# Substitutions in a minibinder against the thioesterase YigI

The target was the bacterial medium/long-chain acyl-CoA thioesterase YigI.

Target sequence: MDALMEMGQQVLAKQPFSTLLGTKLTRFERGEAELQLPLRVELHQQHGFAHGGVLSYLADNALTFAGGSAMQVPVVTSEFKINYLRPALGTRLIARARALHAGRRQAVCHCDIVALTEQGETLVAVAQGTIAAMSNRESE

Starting minibinder sequence: MEIKVLKENGKYVAWILIDPDDLDGDGEVYYYSQFALFVIVEADTAEEAARAVLEKYRRWRRRQ

The predicted pose of the binder on its target:
């Protein structure tokens, strides 16, 4: 078992919203992360596609895992932008994120989100974001 | 706090998951939606890995 993968699964298990959505960590290497979640009716918007908020959540989390594994210190999402490209139809969403740059204070990461259908994968969103190292603020 | 240690490829990997209560909650970054709260190290023995990850955690945790 990959130690980074086991640690990442434990991090994910402590996220109540990820547990609610059924998110699984399916690949985790230094500077790279893959998250998947099953699509179900509760995650649809009014036209039967995956809600853009679910796509944004998945990108946010995948970017943070990729940046955190690259920097290997506690991190948080500072900001990200997402572009919704196509309606997300299918049985599950797959987010693949990688760090483009990683420094001591922040990483810049990219994420592609695909929807899995019977015909294969369809790119439905792309995102880029800044992942920031958390420092305990000097309170003294 | 719990130190986890695993043997992999002739090395030992140790990590600590950071308790959100250990965050001081003092900057605007802490209200953002997603965190990945861990420290991790690799070493030649399990004892070395456990000591190194605890020291990494303490350095991160330390206030001056």

All structures and outcomes described here were computed, and none was measured by experiment.

## D22Q + D26I + V39N

The variant D22Q + D26I + V39N underperformed the starting design in silico. The substitutions lay in the binder's first helix, a loop and the third strand, respectively. Neither design could be placed reliably on the target, so contacts offered no explanation. The starting design remained the baseline.

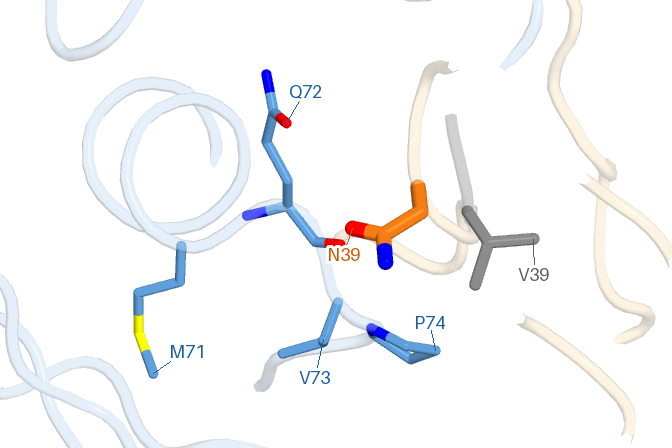
V39N near target residues M71, Q72, V73 and P74, with the old side chain in gray, the new one in orange and the target's residues in blue. The close-ups each come from a single predicted structure, whose polar contacts are dashed; the text goes by what most predictions agree on, which may be fewer bonds.

## D24W + V29F

Predicted affinity was essentially unchanged by D24W + V29F. Adding aromatic side chains to the first helix and a nearby loop left the binding mode uncertain, and neither was kept.

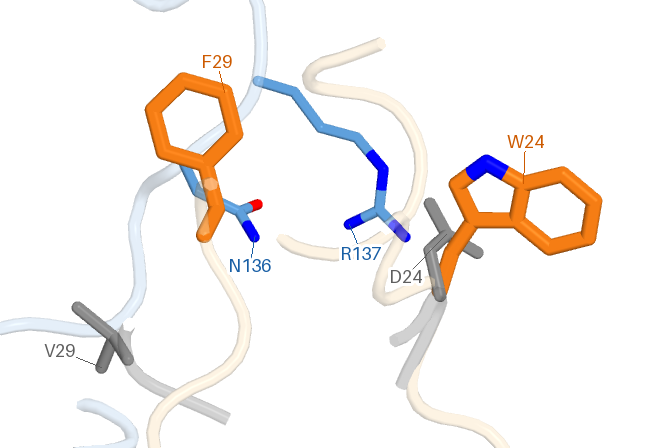
V29F and D24W with target N136 and R137, the old binder superimposed on the new pose.

## W15F + Q34Y

W15F + Q34Y, in the second strand and the loop preceding the third, performed on a par with the baseline in silico. Again there was no dependable complex to interpret, and the pair was dropped.

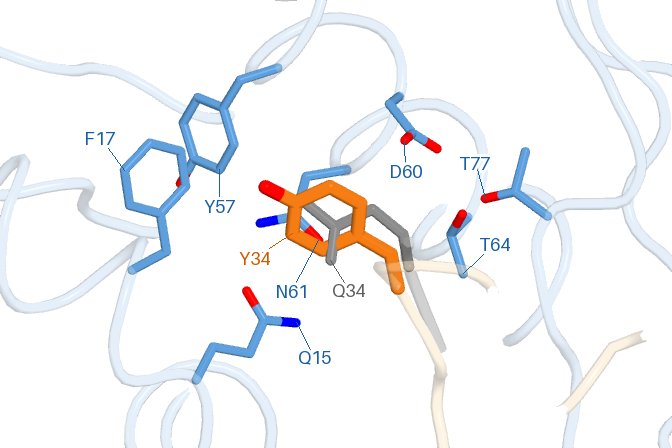
Q34Y among target residues including Q15, Y57, D60 and N61.

## L6M + Q34E

With L6M + Q34E, predicted affinity was higher, and this variant became the baseline. A credible binding mode now emerged. In the binder's first strand, M6 rested against target A3 and E6. In the loop, binder E34 lay against target Y57 and N61, while its backbone hydrogen-bonded to target D60 and T64. Either the flexible methionine or the new carboxylate could have helped settle the complex, as their effects were not separated.

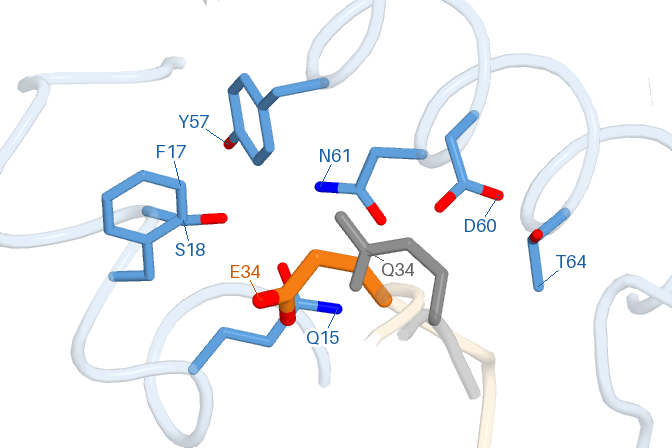
Q34E with target residues including Y57, D60, N61 and T64.

## L17S + D19Y + E34H

The combination L17S + D19Y + E34H underperformed by a wide margin in silico and was discarded. The defined binding mode disappeared. In the baseline, L17 on the binder's second strand had covered target Q10 and K14, whereas binder D19, in a loop, had no persistent partner. Losing the leucine's nonpolar surface or disturbing the contacts of binder E34 seemed the likeliest causes.

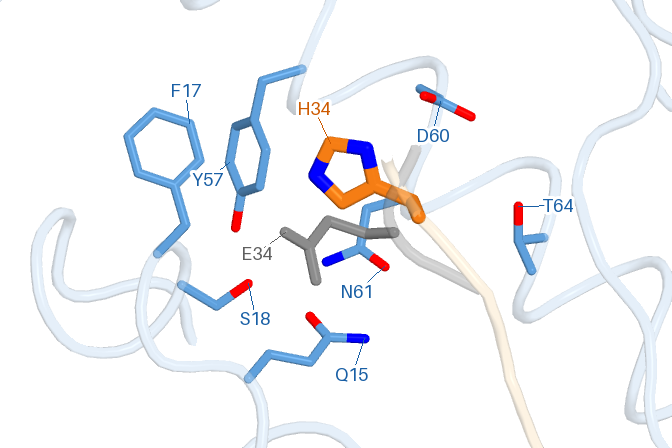
E34H with target residues including Q15, Y57, D60 and N61.

## E34Q + F35G

Predicted affinity was lower for E34Q + F35G, and the baseline stood. Binder F35 had leaned on V75 and V76 in a target strand, but the variant could not be positioned with any certainty. Glycine removed the entire side chain and may have made the loop too flexible, although the neighboring loss of charge could also have contributed.

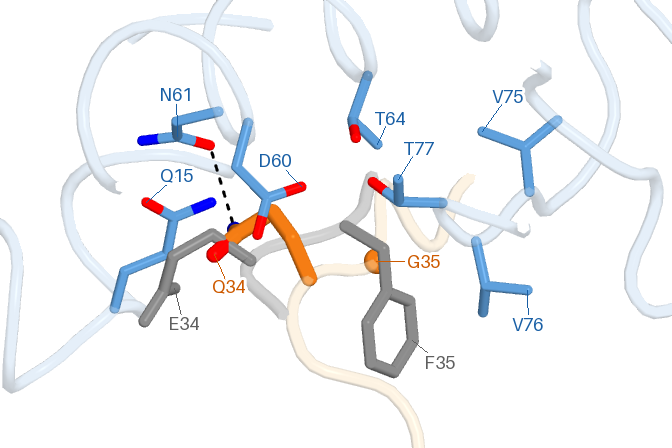
E34Q and F35G with target residues including D60, N61, V75 and V76.

## F35A + A36T + I40Y + R63S

F35A + A36T + I40Y + R63S outperformed the baseline in silico, and all four substitutions were carried forward. In the binder's loop, A35 still touched target V76 and gained a backbone hydrogen bond to target Q15, so an aromatic ring was not essential there. Binder T36 preserved the main-chain pairing with target V75 and added contacts with target V11, T64 and F65.

On the third strand, binder I40 had reached only target Q72. The tyrosine extended to target L4, M7 and S69 as well, hydrogen-bonding to the S69 backbone and to Q72. Nearby, binder F38 picked up target V11 and F28. In the second helix, R63S gave up hydrogen bonds to target N136. The broader packing around binder positions 36 to 40 plausibly outweighed such losses, but no single substitution could be credited.

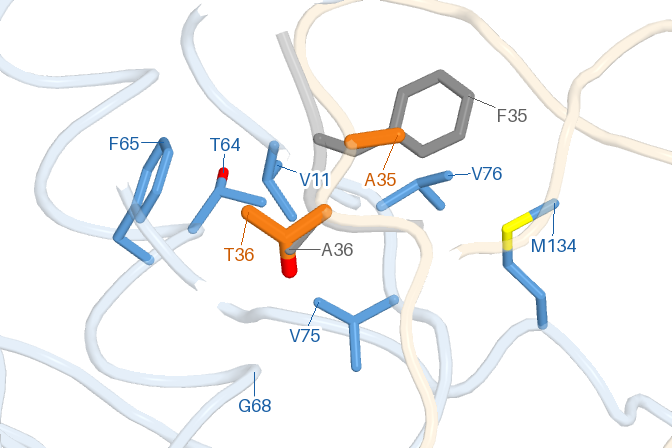
A36T and F35A with target residues including V11, T64, F65, V75 and V76.

## K56L + R59E

Two substitutions in the second helix, K56L + R59E, gave higher predicted affinity and entered the baseline. Binder K56 had only grazed target Q72 and V73, whereas leucine settled against V73, a natural match between aliphatic side chains. Binder W60 also gained a hydrogen bond to the backbone of target M134. Binder position 59 had no lasting contact before or after, though a longer-range effect of its charge reversal remained possible.

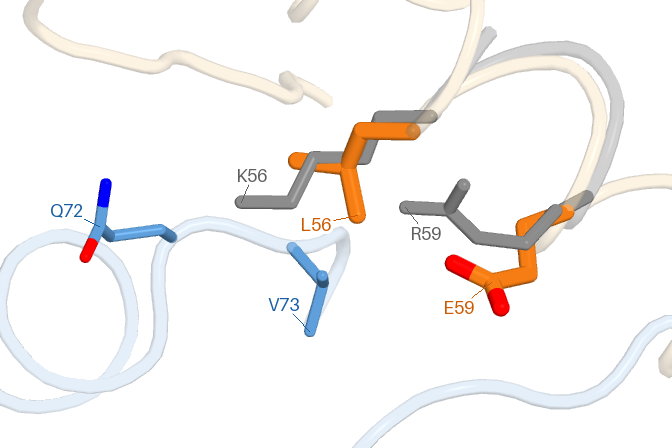
K56L and R59E with target Q72 and V73.

## Y40A

The single substitution Y40A underperformed in silico and was not retained. Alanine kept the main-chain hydrogen bond with target Q72 and still touched target M7, but no longer reached target L4 or S69. Binder F38 also lost contact with target F28 and S69, suggesting that the tyrosine both filled its own site and helped seat the nearby ring.

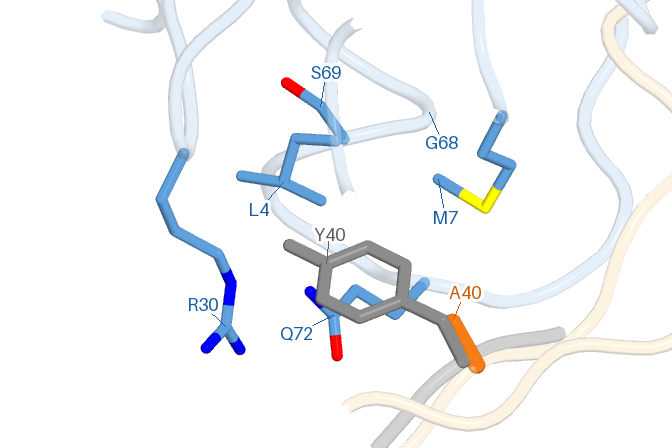
Y40A with target residues including L4, M7, S69 and Q72.

## L23F + F38I

L23F + F38I lowered predicted affinity, leaving the baseline in place. Position 23, in the binder's first helix, met target M134 with either side chain. On the third strand, binder F38 had spanned target M7, V11, F28, G68, S69 and Q72, of which isoleucine retained only M7 and V11. The shorter, branched side chain probably could not fill this pocket, and new contacts elsewhere did not make up the difference.

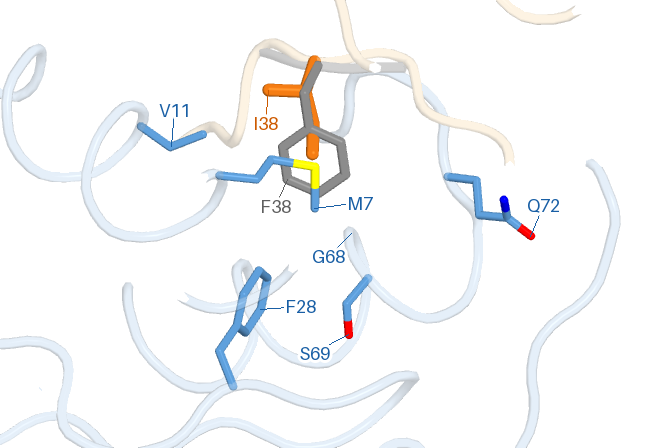
F38I with target M7, V11, F28, G68, S69 and Q72.

## Y40I

Restoring the original residue through Y40I also gave lower predicted affinity, so tyrosine stayed. Isoleucine touched only target Q72 and made none of the tyrosine's hydrogen bonds. As with alanine, binder F38 lost target F28 and S69, and this time binder L56 also parted from target V73. Hydrophobic bulk alone apparently could not replace a long aromatic side chain with a polar tip.

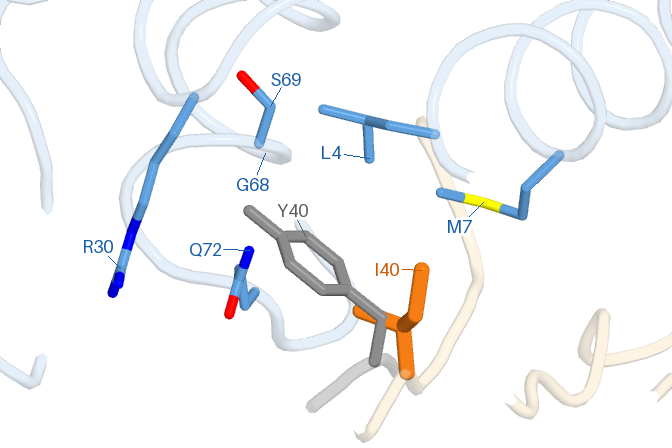
Y40I with target residues including L4, M7, S69 and Q72.

## E8S

E8S, in the first strand, outperformed the baseline in silico and was adopted. The binder's glutamate had sat close to target D2, bringing two negative charges together. Serine formed a hydrogen bond to that aspartate while preserving the one to the backbone of target A3. The gain belonged to this substitution alone, and relief of charge repulsion was its most likely source.

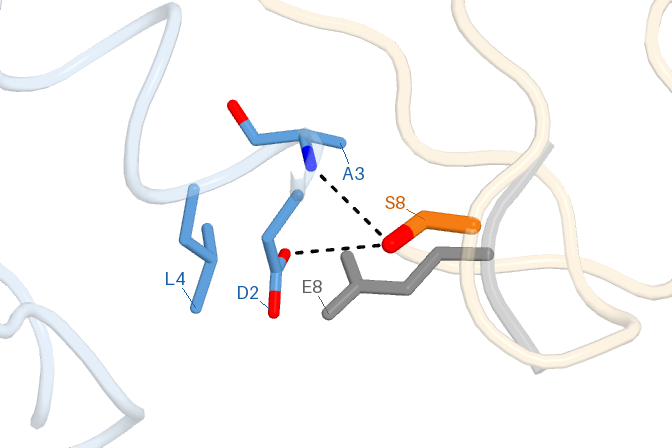
E8S with target D2, A3 and L4.

## M6L + E34Q

The double reversion M6L + E34Q left predicted affinity about where it was and was not carried forward. Binder L6 kept target A3 and E6 but lost M1 and D2. Binder Q34 still hydrogen-bonded to target Q15 and added bonds to target N61 and the T77 backbone, while hydrogen bonds from binder S8 to target D2 and binder A35 to target Q15 lapsed.

Gains and losses may have cancelled. The residues that first accompanied a defined complex were thus dispensable in this more developed interface. The tolerance of glutamine also pointed, tentatively, to glycine as the problem in E34Q + F35G.

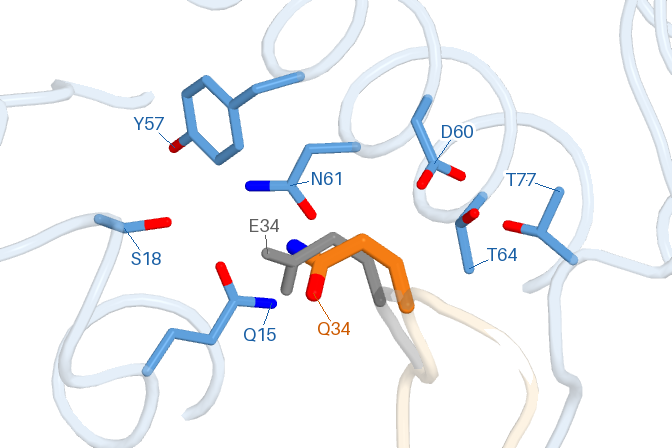
E34Q with target residues including Q15, N61, T64 and T77.

## T36S + Q64S

In silico, T36S + Q64S underperformed, and both substitutions were set aside. Binder S36 maintained the backbone pairing with target V75 but lost target V11, T64 and F65, much like the original alanine. This suggested that threonine's methyl group supplied useful packing. However, Q64S at the binder's C-terminus also removed a hydrogen bond to target N136 and may have shared in the decline.

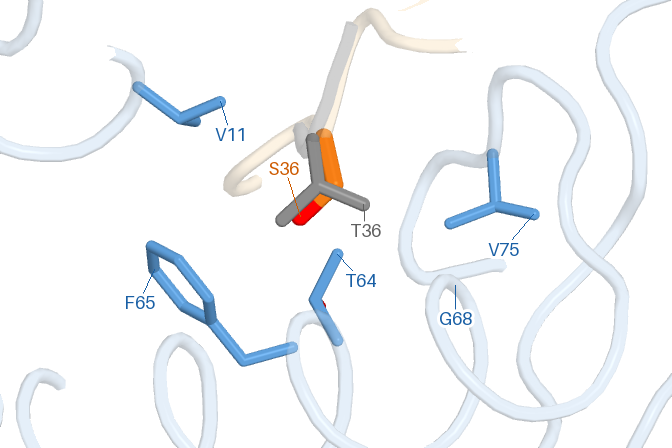
T36S with target V11, T64, F65, G68 and V75.

## Y30R + S33G + W60F

Predicted affinity was higher with Y30R + S33G + W60F, which became the baseline. In the second helix, binder F60 kept the contact with target P74 and added target S135, while giving up the tryptophan's hydrogen bond to the target M134 backbone. In the loop, Y30R ended a glancing contact with target V76, and S33G removed a hydrogen bond to target D60. Binder L17 regained target Q10, but binder E34 now lay near the like-charged target D60.

These mixed changes did not clearly explain the improvement. A better fit of the smaller ring or a more relaxed loop was conceivable.

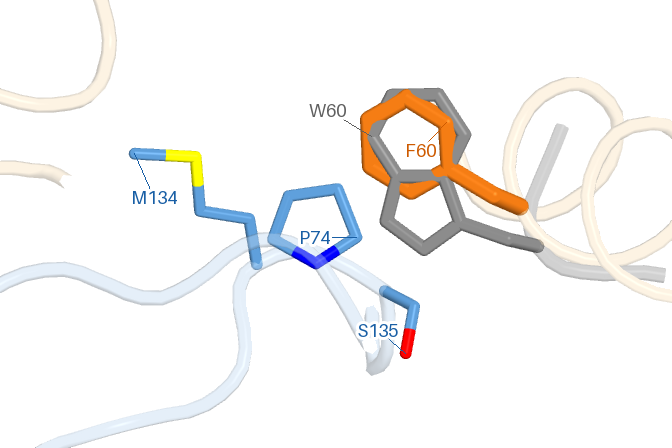
W60F with target P74, M134 and S135.

## F38H + Y40S

Replacing both aromatic residues of the third strand, F38H + Y40S underperformed in silico and was rejected. Binder H38 reached only target M7 and V11, as isoleucine had. Binder S40 still hydrogen-bonded to target Q72 but lost target L4 and S69. Smaller, more polar side chains probably left the site underfilled, in line with the earlier substitutions at both positions.

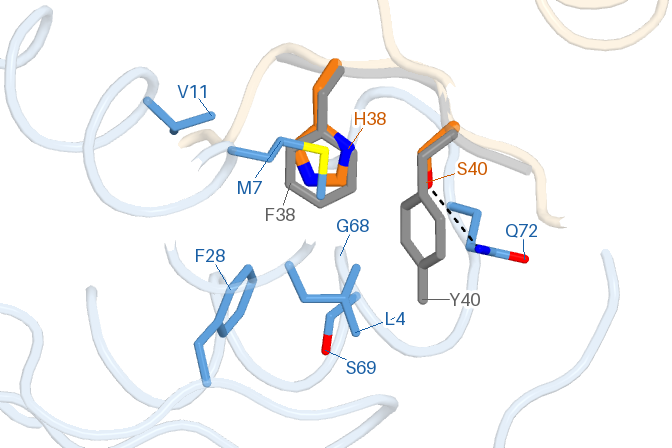
F38H and Y40S with target residues including L4, M7, V11, F28, S69 and Q72.

## The resulting design

The best design was the baseline established by Y30R + S33G + W60F, which also carried L6M, E8S, Q34E, F35A, A36T, I40Y, K56L, R59E and R63S. It far outperformed the starting design in silico, and its interface was predicted with confidence.

Final sequence: MEIKVMKSNGKYVAWILIDPDDLDGDGEVRYYGEATLFVYVEADTAEEAARAVLELYREFRRSQ

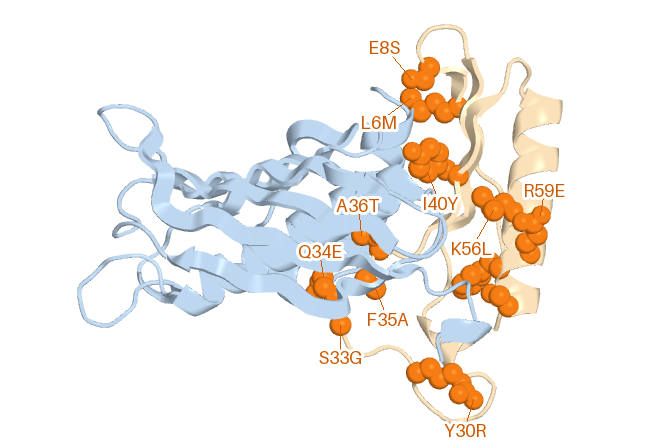
The whole final complex, with the target in pale blue, the binder in pale orange and side chains that differ from the start as orange spheres.

## What the predictions favored against YigI

The modelled interface centered on binder positions 36, 38 and 40, where backbone hydrogen bonds to target V75 and Q72 accompanied side-chain packing against the target's helices. The best-supported preference was tyrosine at 40, long enough to reach target L4 and able to hydrogen-bond to the target S69 backbone. Combined substitutions also favored phenylalanine at 38, extending toward target F28, and threonine at 36, against target V11, T64 and F65.

Around this core, the predictions favored a small, neutral hydrogen-bonding residue at binder position 8. With less certainty, they favored leucine at 17 and 56 and phenylalanine at 60, the last two covering target V73 and P74. Once the core was established, methionine with glutamate, or leucine with glutamine, served about equally at binder positions 6 and 34.

The predictions argued against an acidic side chain beside target D2 and against smaller or aliphatic replacements for the rings at binder positions 38 and 40. Serine at binder position 17 or 36, histidine at 34 and glycine at 35 also warranted caution, although each was tested only alongside other substitutions.